The target was a head-tail connector protein from Bacillota, possibly a single domain of it: MIVSVEEMKKYLRVDFEDDDDLIEAFIGSAQRKIQDILRCDDMTEFENNNSVRVAIMFVVAFLYEHREEADHEELNLTLRAMLSNLRGVDF

The starting binder was a nanobody, numbered here sequentially along its chain rather than by an antibody scheme: QVQLVESGGGLVQAGGSLRLSCAASGSISSFDIMGWYRQAPGKQRELVAAILPYDLLFYADSVKGRFTLSRDNAKNTVYLQMNSLKPEDTAVYYCNVLAGGSYWGQGTQVTVSS

In silico complex, binder last:
Amino acid sequence: MIVSVEEMKKYLRVDFEDDDDLIEAFIGSAQRKIQDILRCDDMTEFENNNSVRVAIMFVVAFLYEHREEADHEELNLTLRAMLSNLRGVDF
Amino acid sequence: QVQLVESGGGLVQAGGSLRLSCAASGSISSFDIMGWYRQAPGKQRELVAAILPYDLLFYADSVKGRFTLSRDNAKNTVYLQMNSLKPEDTAVYYCNVLAGGSYWGQGTQVTVSS
Repeated sequence: MIVSVEEMKKYLRVDFEDDDDLIEAFIGSAQRKIQDILRCDDMTEFENNNSVRVAIMFVVAFLYEHREEADHEELNLTLRAMLSNLRGVDF
Repeated sequence: QVQLVESGGGLVQAGGSLRLSCAASGSISSFDIMGWYRQAPGKQRELVAAILPYDLLFYADSVKGRFTLSRDNAKNTVYLQMNSLKPEDTAVYYCNVLAGGSYWGQGTQVTVSS
């Protein structure tokens, strides 16, 4: 994982363990969403990319607070803006 | 409903600094996204910086290390401190809030001369 559960808990300011499995699932969902946006099969090339790390953290935070929301339009709009430069490297 | 008022744009020489302000009216929560976009003539509007949930900060690579985004919750205002300005930073800067809808300011011109 590009972002660990412990790292994510620090950002969310969570100091208990009850949501660890949920946070892990959200990290996985965030990575898949970003892979779809970037049209990549493997996130290995982005392991040290700060924009990708921040995007993962943003999606996890969004899911953690809004996990019952049906419409993620605002999330997707922001993600595409954050990742726009990385989409331009595909040749 | 959210109304946004930007200020602080202007003309500055390369290497100079400007501070943009965006005062928001209406309800803004800690889960809303506030940020700055810019659009130069003939180019697409691009995200410059944003405050994301839990005060997570995003900066475009082109401005990282030079621009600082901050928020004053008491005034419901975000600030973009722009240092080491380059001619390439010349654009109309727009404040944006995503709060159950997308709200935009009218824009403020920043011009950086060489």

The site was a largely helical face of the target. The nanobody's CDR2 covered a hydrophobic stretch formed by target Y11, L12, V54, M57, F58, A61 and M82, and framework L47 lay against target A81 and M82. Two acidic target residues also took part, with E65 meeting CDR1 and CDR2, and E74 meeting CDR3.

Every structure and every effect on binding described here was computed, and none was measured. Each mutant was compared with the template, meaning the best design up to that point.

## Mutant 1

The predicted outcome of Y54R, L98I, G100N and G101R was a loss of binding. The model could not place this mutant reliably. In the template, binder Y54 lay against target L12 and A61 and hydrogen-bonded to E65, while the backbone of binder G101 bonded to target E74. Arginine might seem suited to those acids, but losing the ring or the flexible glycines may have cost more.

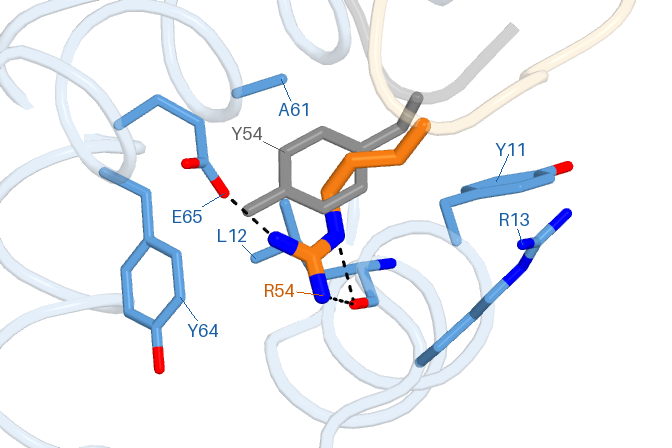
Y54R is shown near target Y11, L12, A61 and E65, with the old side chain gray, the new one orange and target residues blue. Throughout, dashed lines are the polar contacts of just the one model drawn; the discussion ignores those that don't recur across predictions.

## Mutant 2

Per the model, binding after L52H and G101Y moved downward, and no dependable complex emerged. Binder L52 had rested on target F58 and M82, a greasy surface that probably suited polar histidine poorly. Tyrosine at 101 may also have disturbed the backbone bond to target E74.

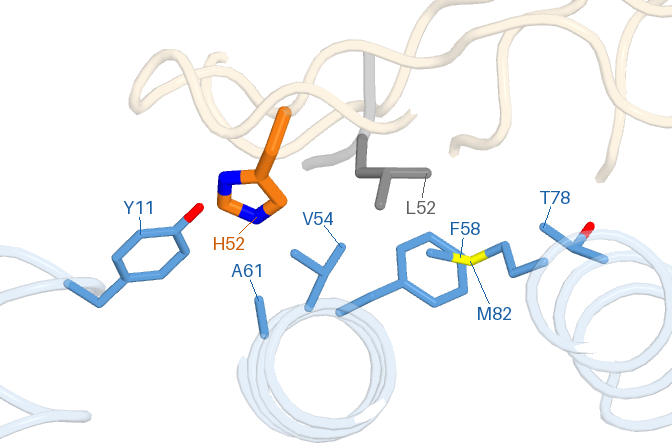
L52H is shown near target V54, F58 and M82.

## Mutant 3

With L57Q and G100S, predicted binding went down. Binder L57 had only grazed target V54, and binder G100 had only grazed target E74, yet the mutant's placement was uncertain. Such faint contacts did not explain the loss.

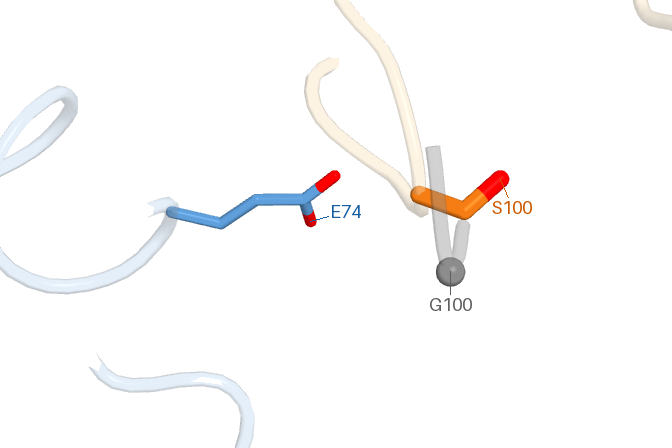
G100S is shown beside target E74.

## Mutant 4

For F31H, F58V, L98N and A99Y, the computed result was a loss, with no trustworthy arrangement of the two chains. Binder F31 had touched target E65, binder F58 had covered target V54 and M82, and binder L98 had met target E74. All three became smaller or more polar, which plausibly thinned the interface, while tyrosine added bulk at 99.

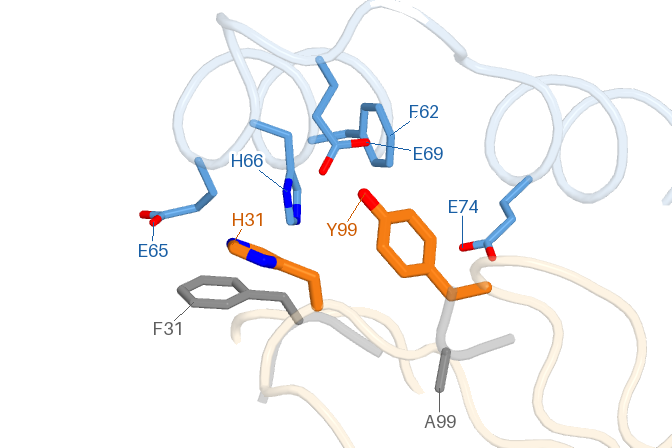
F31H and A99Y are shown on the earlier design's pose, near target F62, E65, H66 and E74.

## Mutant 5

After Y54L and L98I, modelled binding moved upward, and this mutant became the template. Binder L54 gave up tyrosine's hydrogen bond to target E65 and nestled against target Y11 and L12, a reasonable home for leucine. Binder I98 kept the contact with target E74, and framework Y37 gained one with target A81. L98I had also been part of mutant 1, so it evidently did not decide the outcome alone.

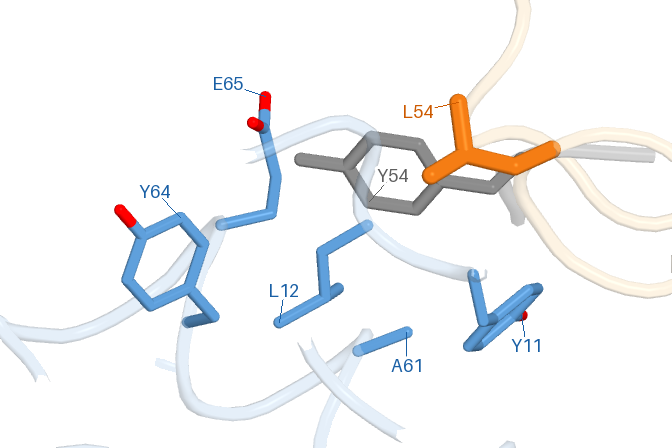
Y54L is shown among target Y11, L12, A61 and E65.

## Mutant 6

With P53I, L56M and F58I, predicted binding fell sharply, and the model settled on no clear pose. In the template, binder P53 touched target F58 and made a backbone hydrogen bond to Y11. Binder L56 lay against target Y11, V54 and M57, and binder F58 against target V54 and M82. All the replacements were hydrophobic, suggesting that shape mattered here as well as greasiness.

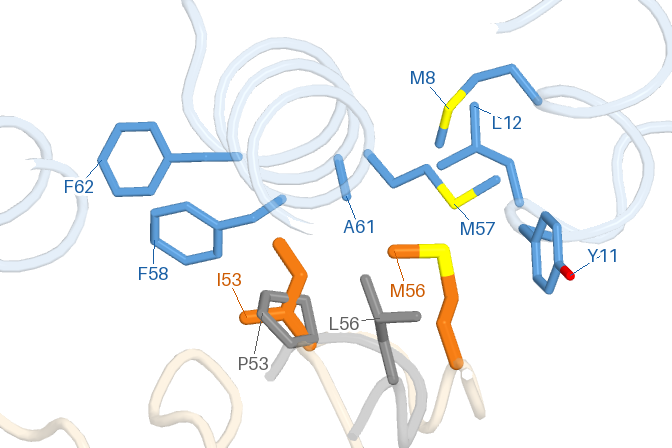
L56M and P53I are shown near target Y11, M57, F58 and A61.

## Mutant 7

The predicted outcome of I33A and L52P was a large loss, leaving the binder's position in doubt. Binder I33 and L52 had both leaned on target F58, with L52 also reaching M82. Shortening both probably uncovered that ring, and proline may have strained CDR2.

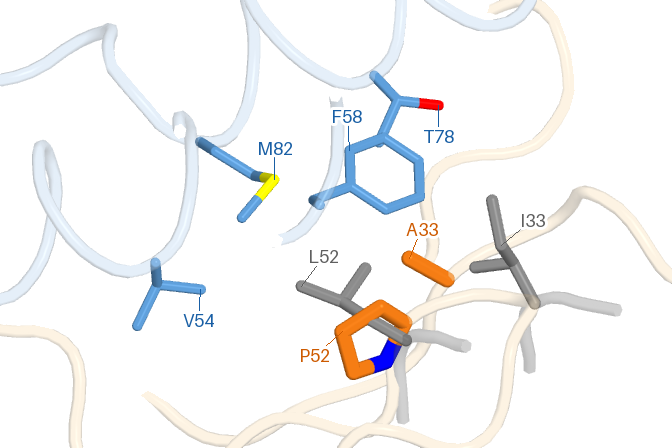
L52P and I33A are shown near target F58, T78 and M82.

## Mutant 8

Per the model, binding after F31K, I98G and S102K declined. Binder K31 met target H66, where phenylalanine had met E65. Binder G98 only brushed target E74, and binder K102 found no stable partner. New contacts from binder I33 to target T78 and binder A99 to target E74 apparently did not compensate. Neither lysine formed a salt bridge, despite the nearby acids.

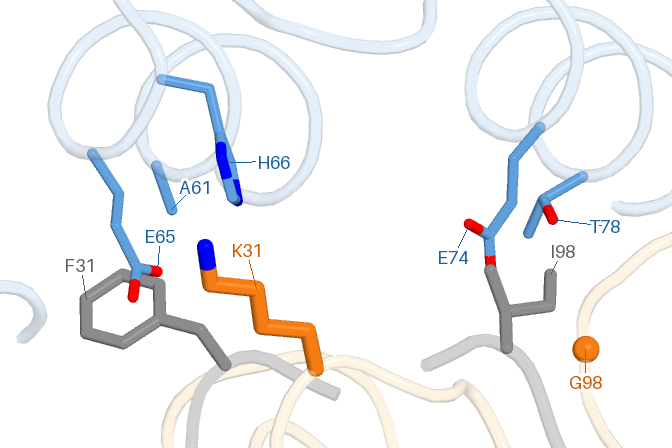
F31K and I98G are shown near target E65, H66 and E74.

## Mutant 9

With L54V and I98R, expected binding dropped steeply, and the complex could not be modelled with confidence. Valine may have been too short to reach target Y11 and L12 as leucine had. Arginine at 98 offered a charge to complement target E74, but it displaced a hydrophobic side chain that may have fitted better.

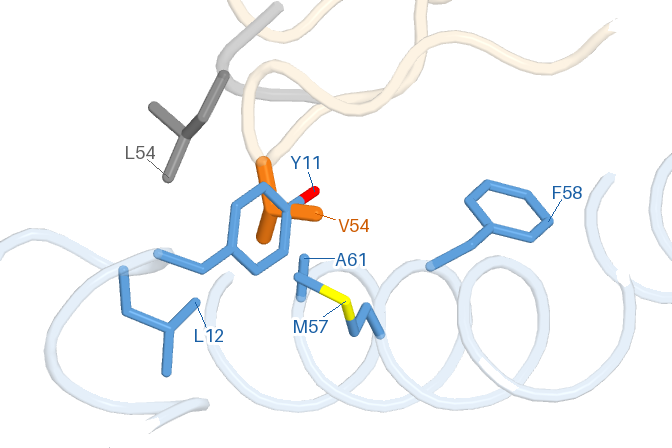
The binder's L54V is shown on the earlier design's pose, near target Y11 and L12.

## Mutant 10

For F31Y and P53E, the computed result was a large loss, without a reliable pose. Binder F31, next to target E65, gained only a hydroxyl. P53E was the harsher change chemically, putting a negative charge where proline had touched target F58, although the two edits were not tested separately.

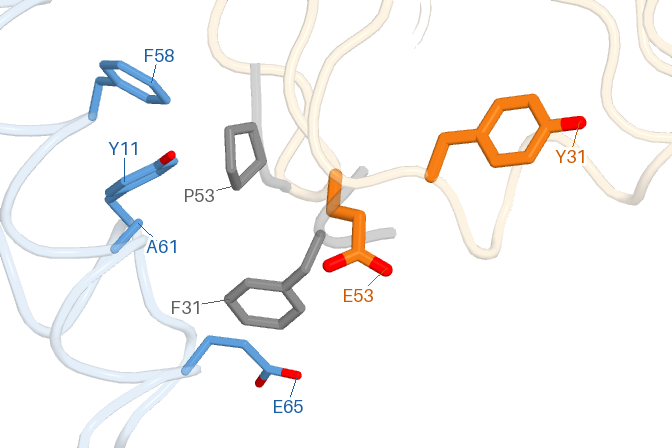
P53E and F31Y are shown on the earlier design's pose, near target Y11, F58 and E65.

## Mutant 11

After L52I and S102G, modelled binding moved far downward, and the docking became uncertain. Binder S102 had hardly touched target E74, whereas binder L52 had sat on target F58 and M82. Isoleucine branches closer to the backbone and may have fitted that spot poorly, though glycine could also have loosened CDR3.

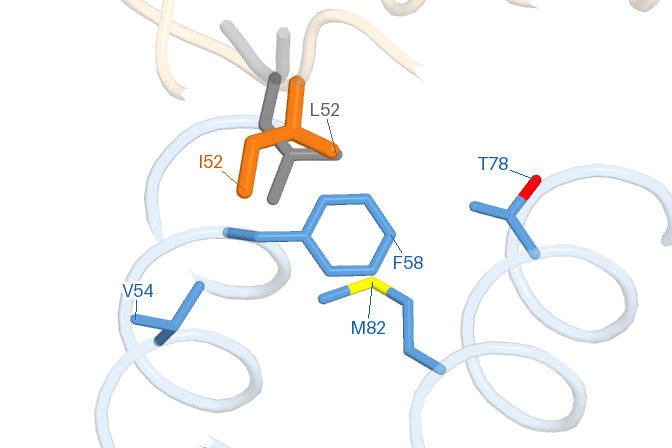
L52I is shown near target V54, F58 and M82.

## Mutant 12

With L57G and F58W, predicted binding fell a long way, and no convincing complex formed in the model. Tryptophan enlarged the ring facing target V54 and M82. Glycine removed a side chain that only skimmed target V54, but it also made the backbone more flexible. This mutant alone could not distinguish the two effects.

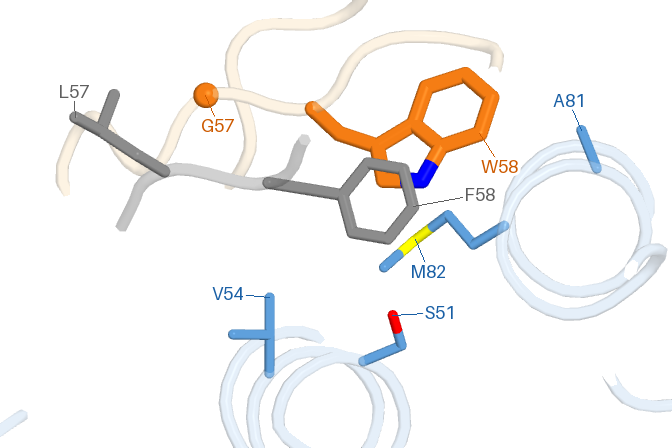
The binder's F58W and L57G are shown near target S51, V54, A81 and M82.

## Mutant 13

The predicted outcome of P53L, L54H, F58W and I98L was an improvement, and all four passed into the template. Binder L53 kept the backbone bond to target Y11 and rested against that residue. Binder H54 hydrogen-bonded to target R13 and the backbone of Y11. Binder L98 spread across target F58, F62, E74 and T78, and binder F31 gained target A61.

Binder W58 still covered target V54 and M82. Tryptophan was therefore acceptable there, suggesting that mutant 12 had suffered from L57G or from its different surrounding residues.

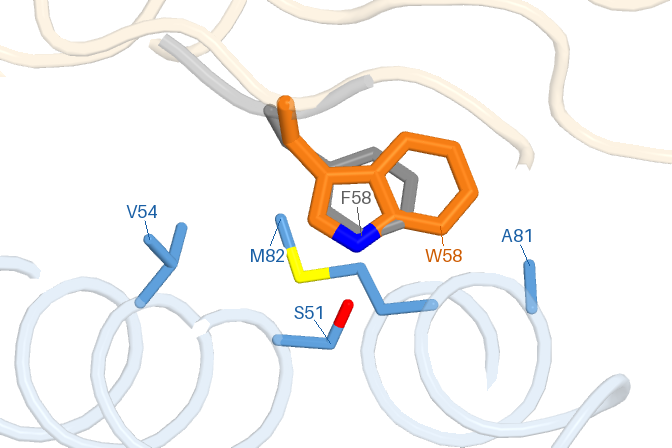
The binder's F58W is shown among target S51, V54, A81 and M82.

## Mutant 14

Per the model, binding after F31V, L53Y, G100T and S102Q moved steeply downward, with no secure placement. Valine shrank the side chain that had touched target A61 and E65, while tyrosine may have crowded the space by target Y11. The CDR3 edits altered residues near target F62, H66 and E74. Any of these could have contributed.

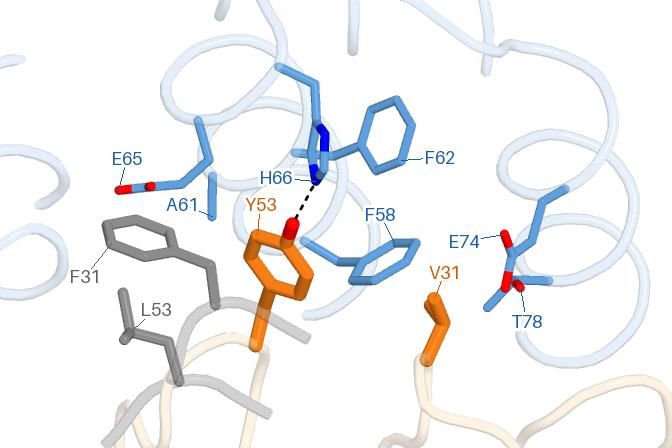
L53Y and F31V are shown near target F58, A61, F62 and E65.

## Mutant 15

With I33M, H54Y and G101K, predicted binding went up, and this mutant became the template. Binder M33 touched target T78, where isoleucine had touched target F58. The restored Y54 traded histidine's hydrogen bonds for one to target E65 and lay against Y11, L12 and A61. Binder K101, like the glycine it replaced, made no lasting contact.

The neighbors rearranged too. Binder L53 shifted its side chain from target Y11 to F58, and binder F31 lost target A61 and E65. Binder D32 now met target F62 and hydrogen-bonded to H66. The gain could not be assigned to one edit.

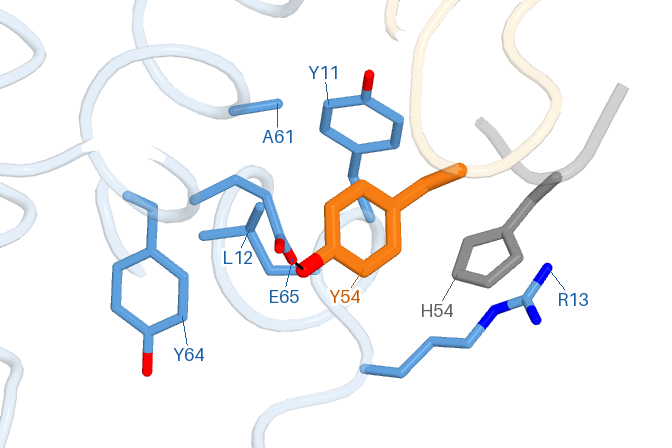
H54Y is shown among target Y11, L12, R13, A61 and E65.

## Mutant 16

For M33I, W58F, K101S and S102A, the computed result was a large loss, and the pose became unreliable. In the template, binder W58 hydrogen-bonded to target S51, which phenylalanine cannot do. Binder M33 had touched target T78, and binder S102 had touched target E74. Since I33 and F58 had served in earlier templates, their value probably depended on context.

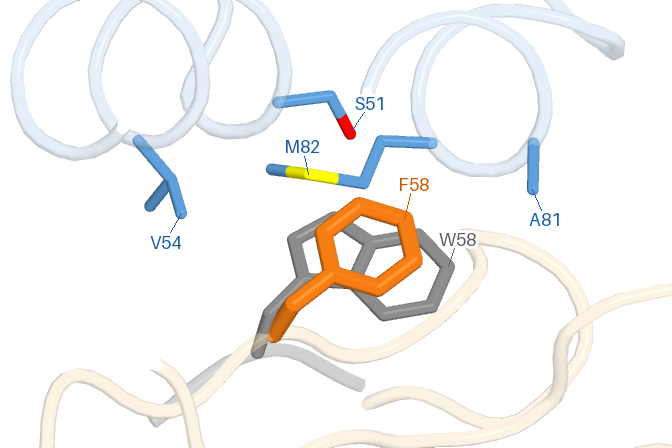
The binder's W58F is shown near target S51, V54 and M82.

## What the target wanted

The best design overall was mutant 15: QVQLVESGGGLVQAGGSLRLSCAASGSISSFDMMGWYRQAPGKQRELVAAILLYDLLWYADSVKGRFTLSRDNAKNTVYLQMNSLKPEDTAVYYCNVLAGKSYWGQGTQVTVSS

It differed from the start by I33M, P53L, F58W and G101K, and was predicted to bind far better, with a confidently modelled interface.

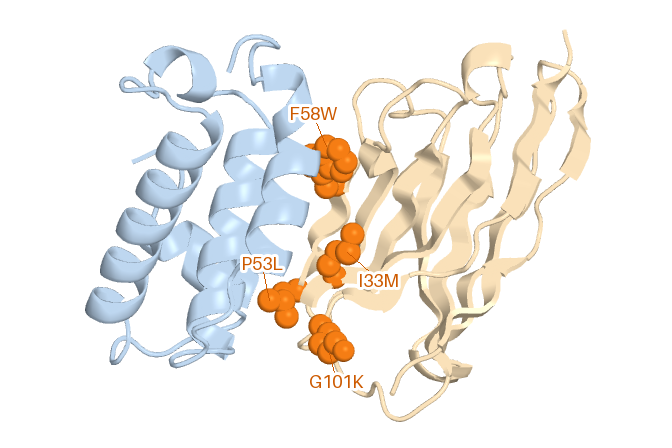
The whole final complex is shown with the target pale blue, the binder pale orange and side chains that differ from the start as orange spheres.

The predictions favored a closely fitted, hydrophobic CDR2. That meant leucines at binder 52 and 53 over target F58, leucine at 56 against target Y11, V54 and M57, and tryptophan at 58 reaching target S51, V54 and M82. Binder 54 needed to reach target Y11, and tyrosine, leucine and histidine each did so in an improved design.

Around that core, the favored design placed binder M33 on target T78, framework Y37 and L47 by target A81, and L98 and S102 against target E74. Polar pairings completed the interface, with hydrogen bonds from binder Y54 to target E65 and binder D32 to target H66, and a salt bridge from binder D55 to target R13.

The predictions disfavored mutants that replaced L52, shrank binder 58, put charge at 53 or 54, or made 98 polar or tiny. Every mutant that altered binder L57 or G100 also lost ground, despite their faint contacts. Because edits always came in groups, these remain warnings about combinations rather than verdicts on single residues.